User: A phenylalanine on a loop of my target, Protein C-ets-1-like (possibly just one domain), is ringed by nanobody side chains. Both chains are numbered sequentially, without an antibody scheme.

Target: MTEALKASFASWEKEQIRLNIVKDPRQWSESNVAQWLCWAIREFSLEGVTLHQFYMRGKDICSMGKESFLARAPPFMGDILWEHLEILQKGK

Starting nanobody: QVQLVESGGALVQPGGSLRLSCAASGFPGPPLLVRWYRQAPGKEREWVAGMLLFTGKISYEDSVKGRFTISRDDARNTVYLQMNSLKPEDTAVYYCNVIVRGGYWGQGTQVTVSS

Backbone model:
């Protein structure tokens, strides 16, 4: 994980605190997942990503595996989301 | 200030080649994704090629696969689109799109393929 990649996602921490969302994505409710997706869509202009694609709890998103996760999103868009999700799961 | 400048568009004969450039500067952080799009007159803008800069994953739209190649030069902060075996159907304004925090578009560069 590079310092540059962390900087790309830095605004999530402020959004997370404002919305009172726990740090560990495995503990996110369906609403918390939706809030994270809304932030990411706005922050990175994620074309073709919709909340319906990931209407589930954080534990379900985190446990489905990379291949299954990427299949639910348009090309490249899921890769950006997955990278952030991995960073959050590692706590760094 | 953020600058994103496409260049290399020209008039070329069918079967010819062009290399487009997308030069970037002034971004608030490292780019994550670069994509090339094109828009022909009276048509919707369509995706052509993309590269995730943090993994190097590349993908192409089916009609350009095998003819177009996306590449990068990190020292120059520039991404290229090499276009070979050009066809009249490739005539369009070509845009690069860069995702950092938010999305950025260049002004476009005109590619015309005609006899």
């Amino acid at each position: 994980m590079t310092e540059a990649l962390k900087a790309s996602f830095a605004s999530w921490e402020k959004e997370q605190i404002r919305l009172n969302i726990v740090k560990d994505p495995r503990q996110w409710s369906e609403s918390n997942v939706a809030q994270w997706l809304c932030w990411a869509i706005r922050e990175f202009s994620l074309e073709g990503v919709t909340l319906h694609q990931f209407y589930m709890r954080g534990k379900d998103i985190c446990s489905m595996g990379k291949e299954s996760f990427l299949a639910r999103a348009p090309p490249f868009m899921g890769d950006i989301l997955w990278e952030h999700l991995e960073i959050l799961q590692k706590g760094k | 200030q953020v600058q994103l400048v496409e260049s290399g568009g020209a008039l070329v004969q069918p079967g010819g080649s062009l290399r487009l450039s997308c030069a970037a500067s002034g971004f608030p952080g490292p780019p994550l994704l670069v994509r090339w799009y094109r828009q022909a007159p009276g048509k919707e803008r369509e995706w052509v090629a993309g590269m995730l800069l943090f993994t190097g994953k590349i993908s192409y739209e089916d009609s350009v696969k095998g003819r177009f190649t996306i590449s990068r030069d990190d020292a120059r902060n520039t991404v290229y689109l090499q276009m070979n075996s050009l066809k009249p159907e490739d005539t369009a304004v070509y845009y690069c799109n860069v995702i950092v925090r938010g999305g950025y578009w260049g002004q476009g560069t005109q590619v015309t393929v005609s006899s």

Model: That is target Phe76, met by binder Leu33, Trp47, Leu52 and Ser59. However plausible, all structures and binding effects here are computed, not measured.

User: Binder Leu33, in CDR1, rests on target Phe76. After L33V, is binding more or less avid?

Model: Apparently neither; predicted binding is unchanged, so leucine stays. Valine keeps that contact and adds target Ile80, suggesting that a smaller branched hydrophobe suffices.

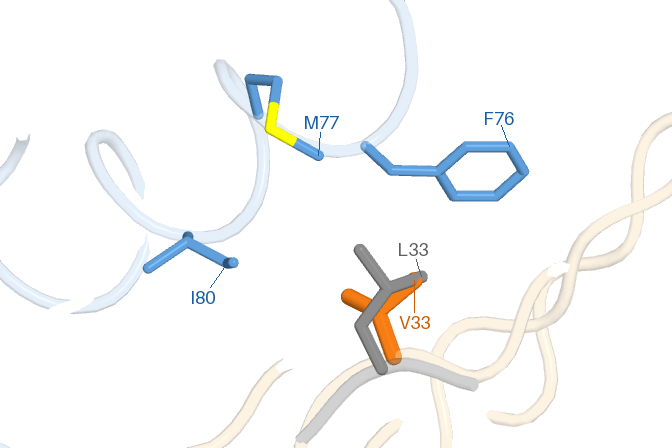
L33V beside target Phe76, Met77 and Ile80, with the old side chain gray, the new one orange and target residues blue. Here and below, any dashes link polar atoms that lie close in one sampled model; the text counts only contacts that most of the models share.

User: Binder Ile99, in CDR3, lies against target Phe44. Tell me if I99L compromises binding.

Model: No, predicted binding is intact, though no better, so isoleucine stays. Leucine also meets Phe44, probably supplying a similar nonpolar surface.

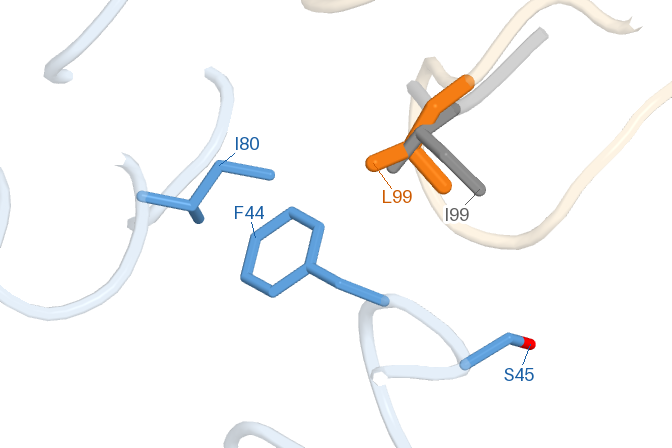
I99L with target Phe44, Ser45 and Ile80.

User: Binder Val100, in CDR3, grazes target Phe44. Characterise the effect of V100T.

Model: Favourable: modelled binding improves, making this design the current lead. Threonine only brushes target Glu43 and Phe44. Its hydroxyl may suit the interface's edge, but the contacts don't explain the gain.

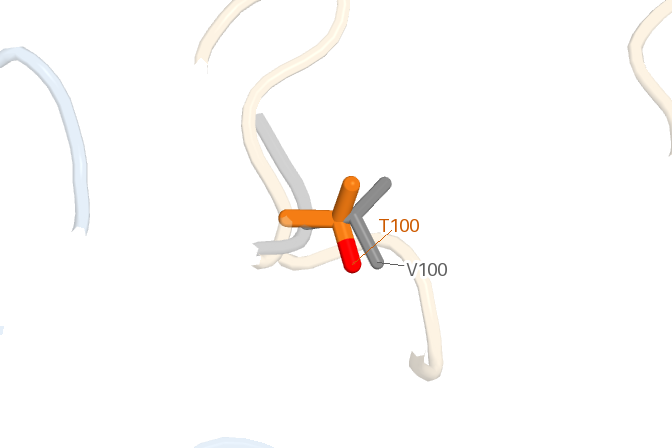
V100T, with no target residue near enough to draw.

User: Binder Phe54, in CDR2, touches target Met1, Leu5, Ile80 and Glu83. Predict the outcome of F54Y.

Model: Complex formation is predicted to be disfavoured. Of those partners, tyrosine keeps only Leu5. Its hydroxyl probably fits poorly in this largely nonpolar patch, so phenylalanine stays.

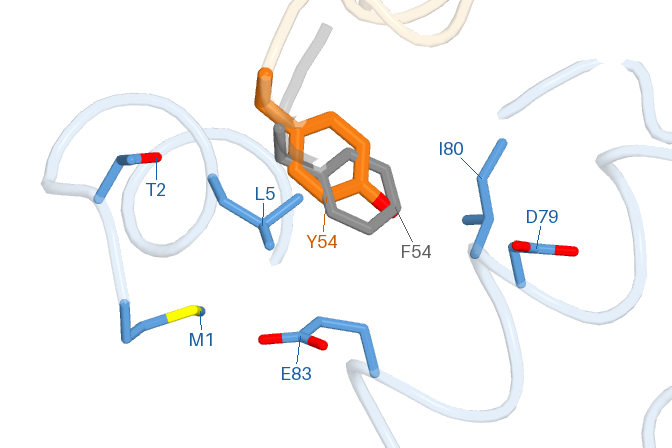
F54Y with target Met1, Leu5, Ile80 and Glu83.

User: Binder Leu33 now touches target Phe76 and Ile80. How does L33M stack up against the current lead?

Model: Behind it in predicted binding, so it is dropped. No reliable pose emerges; perhaps the longer, flexible methionine fits less neatly than a branched residue.

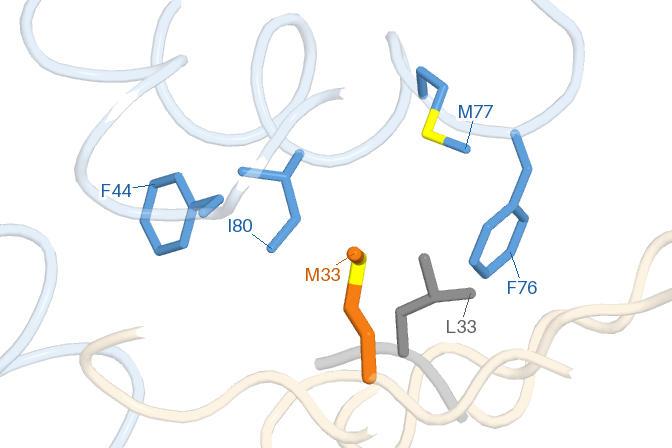
L33M with target Phe44, Phe76, Met77 and Ile80.

User: Binder Leu52, in CDR2, meets target Phe76 and Asp79. In CDR3, Ile99 meets target Phe44, and Gly103's backbone hydrogen-bonds to target Ser45. After L52I+I99R+G103S, is binding more or less avid?

Model: Far less avid, the prediction suggests, and none is kept. The binder's placement is uncertain, and no single substitution can take the blame.

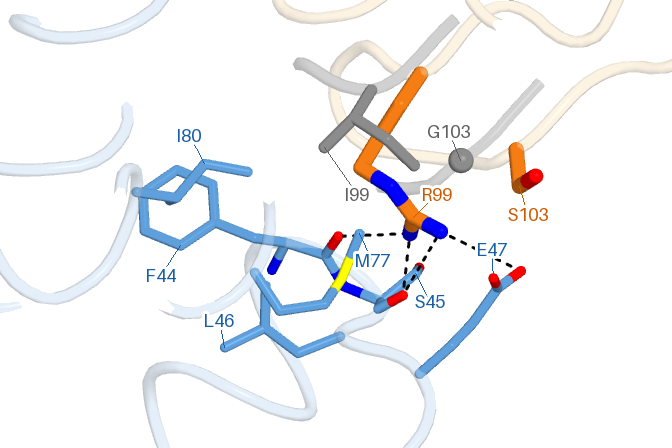
I99R+G103S with target Phe44, Ser45 and Glu47.

User: Binder Gly50, in CDR2, skims target Phe76. Tell me if G50Y compromises binding.

Model: Yes, predicted binding is severely compromised, so glycine stays. There is no dependable structure to inspect, but a large ring may simply lack room here.

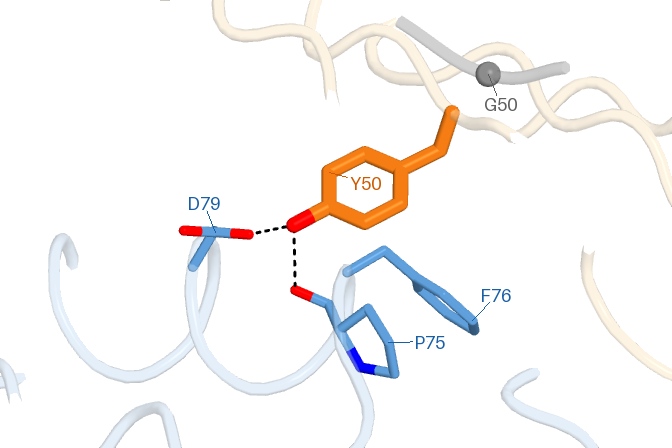
G50Y with target Pro75, Phe76 and Asp79.

User: Binder Leu32, in CDR1, sits against target Ser8 and Phe44. Characterise the effect of L32F.

Model: Unfavourable: computed binding suffers, and leucine remains. The ring meets target Phe44 and Ile80, but binder Leu33 loses Ile80 and binder Gly103 loses its hydrogen bond. The extra bulk may unsettle the surrounding fit.

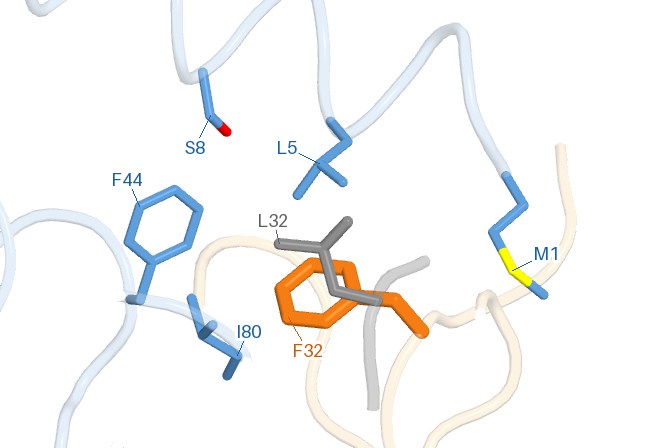
L32F with target Ser8, Phe44 and Ile80.

User: Binder Met51, in CDR2, hardly reaches target Phe76. Predict the outcome of M51F.

Model: Complex formation is expected to be disfavoured, so methionine stays. The ring is equally peripheral, while binder Lys57 gains target Phe76 and binder Leu33 loses target Ile80. The cost may come indirectly, through a shifted loop.

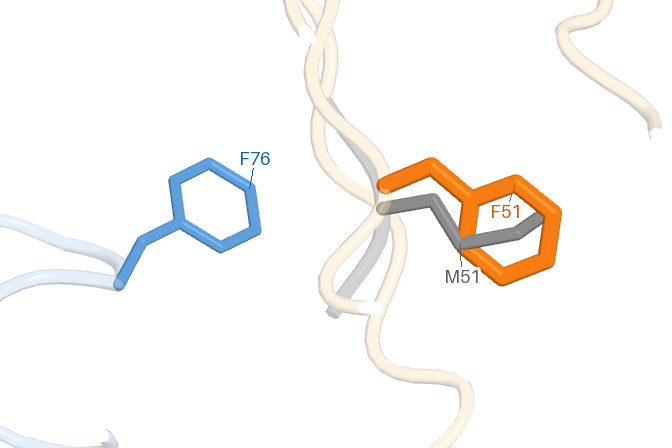
M51F with target Phe76.

User: Binder Pro30, in CDR1, rests on target Ala4. How does P30S compare with the current lead?

Model: Roughly level in predicted binding, and it isn't adopted. Serine keeps Ala4 and makes a backbone hydrogen bond to target Ser8, possibly offset by the loss of binder Gly103's bond to target Ser45.

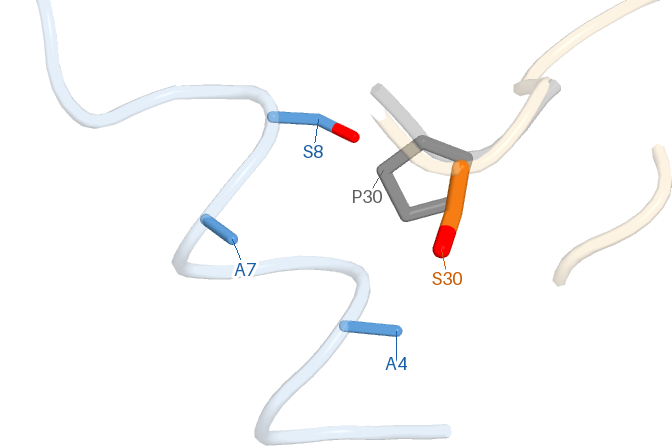
P30S with target Ala4, Ala7 and Ser8.

User: After P30F, replacing that same proline on target Ala4, does the nanobody bind more or less avidly?

Model: More avidly, as modelled, and this becomes the current lead. Phenylalanine covers target Ala4 and Leu5, and its backbone bonds to Ser8. Serine makes that bond too, so the added nonpolar packing is the likelier benefit.

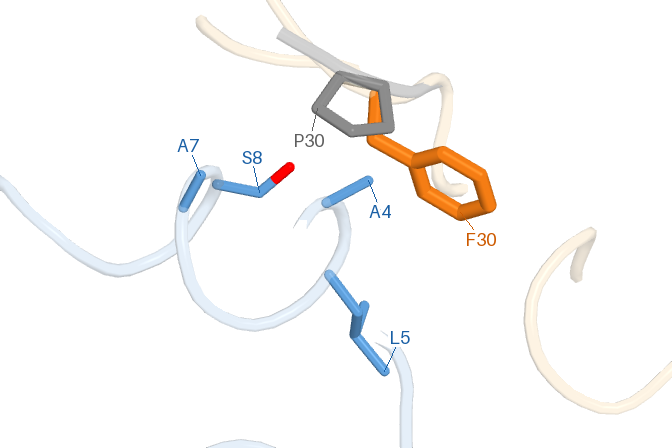
P30F with target Ala4, Leu5 and Ser8.

User: Binder Ser59, in CDR2, touches target Phe76. Tell me if S59M compromises binding.

Model: It doesn't; it strengthens predicted binding and is carried forward. Methionine spans target Pro75 and Phe76, probably burying more of that hydrophobic loop than serine can.

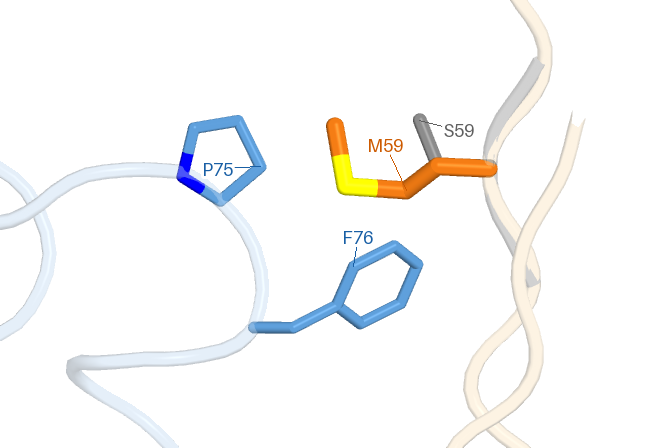
S59M with target Pro75 and Phe76.

User: Binder Ile99 still leans on target Phe44. Characterise the effect of I99K.

Model: Unfavourable: predicted binding suffers, and the current lead stands. On the target, lysine hydrogen-bonds to the Phe44 and Ser45 backbone, forms a salt bridge with Glu47 and touches Met77. However, binder Phe30 and Gly102 lose backbone hydrogen bonds, and binder Leu33 loses target Ile80. Those losses, plus stripping water from a charge, may outweigh the gains.

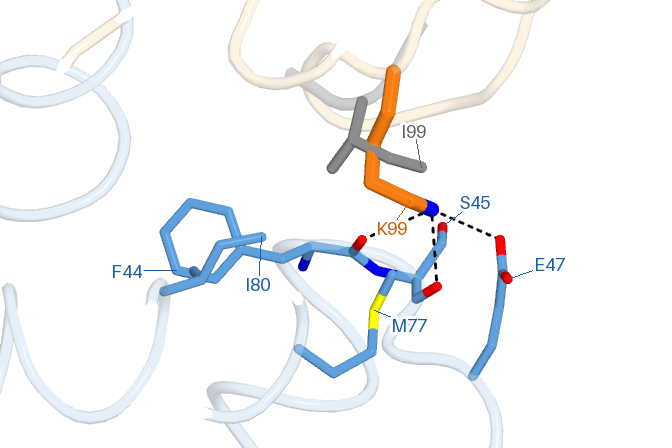
I99K with target Phe44, Ser45, Glu47 and Met77.

User: Binder Leu32 also contacts target Phe44. Predict the outcome of L32Y.

Model: Complex formation is predicted to be strongly disfavoured, so leucine stays. Tyrosine keeps Phe44, but neighbouring binder Phe30 and Leu33 lose contacts. As with phenylalanine, a ring seems to crowd CDR1, and the hydroxyl may add a burial penalty.

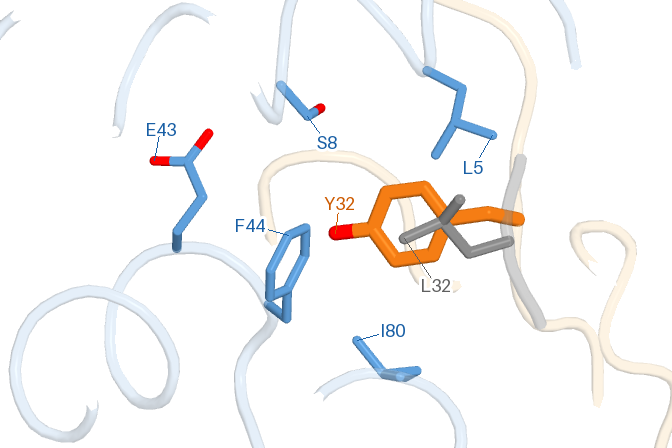
L32Y with target Ser8, Phe44 and Ile80.

User: Binder Gly29, in CDR1, has no stable partner; Leu53, in CDR2, grazes target Met1; and Ile99 meets target Phe44. How does G29Y+L53M+I99K stack up?

Model: Ahead in predicted binding, so all three enter the current lead. Tyrosine brushes target Ala7 and Ser8, methionine brushes Met1, and lysine repeats its earlier contacts, with the same losses elsewhere. Binder Phe54 gains target Asp79, and binder Arg101 gains target Phe44. Since I99K alone fares worse, one or both companions seem to matter, though their light contacts don't explain how.

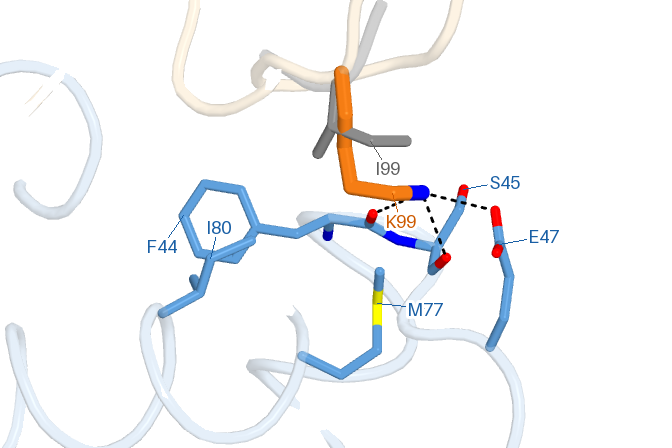
I99K beside target Phe44, Ser45, Glu47 and Met77.

User: Binder Leu52 lies against target Phe76 and Asp79. After L52V, is binding more or less avid?

Model: Apparently neither; modelled binding looks unchanged, and leucine is retained. Valine holds both partners, suggesting that leucine's extra length is dispensable.

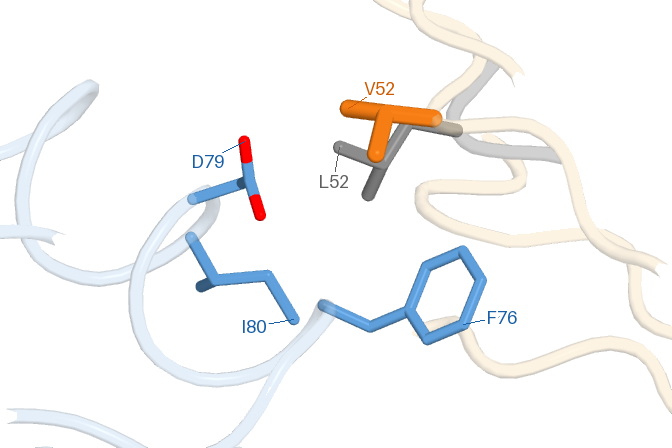
L52V with target Phe76, Asp79 and Ile80.

User: Binder Leu33 still touches target Phe76. Tell me if L33K compromises binding.

Model: Yes, predicted binding falls sharply, and the substitution is discarded. The binder can't be placed with confidence. Lysine is long and unbranched like methionine, and probably also forces a charge against nonpolar surface.

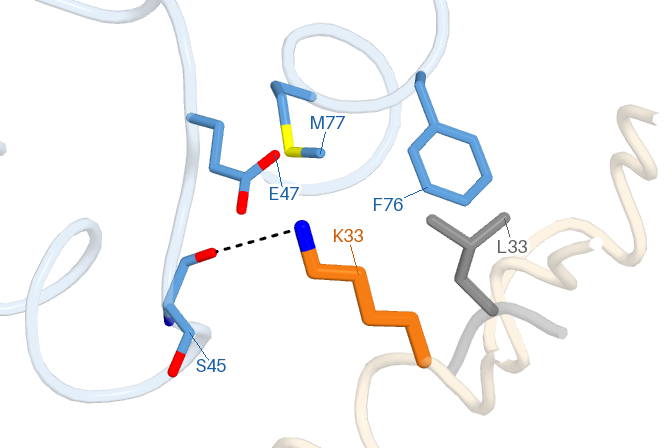
L33K with target Glu47, Phe76 and Met77.

User: Which design comes out best overall?

Model: The one carrying G29Y+P30F+L53M+S59M+I99K+V100T. It is predicted to bind far better than the start, with a confidently modelled interface.

Its sequence: QVQLVESGGALVQPGGSLRLSCAASGFPYFPLLVRWYRQAPGKEREWVAGMLMFTGKIMYEDSVKGRFTISRDDARNTVYLQMNSLKPEDTAVYYCNVKTRGGYWGQGTQVTVSS

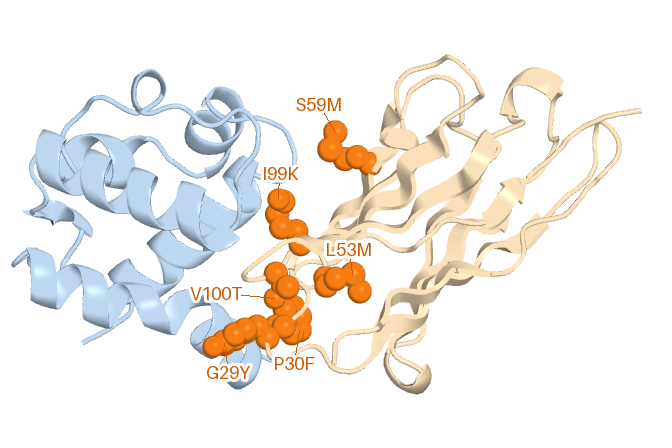
The whole final complex, with the target pale blue, the binder pale orange and side chains that differ from the start as orange spheres.

User: What does this target want from a binder?

Model: The predictions favour hydrophobic cover for target Phe76, supplied by binder Leu33, Trp47, Leu52 and Met59, with valine tolerated at 33 and 52. Binder Leu32 suits target Phe44 and Ile80, while phenylalanines at binder 30 and 54 suit the helix around target Leu5.

Positive charges complement nearby acids: binder Lys57 pairs with target Asp79, Arg101 with target Glu43, and Arg35 and Lys99 with target Glu47. Lys99, though, is favoured only in the design that also has Tyr29 and Met53. Threonine is preferred to valine at binder 100.

On the binder, the predictions argue against aromatic rings at 32, 50 and 51, tyrosine at 54, and methionine or lysine at 33.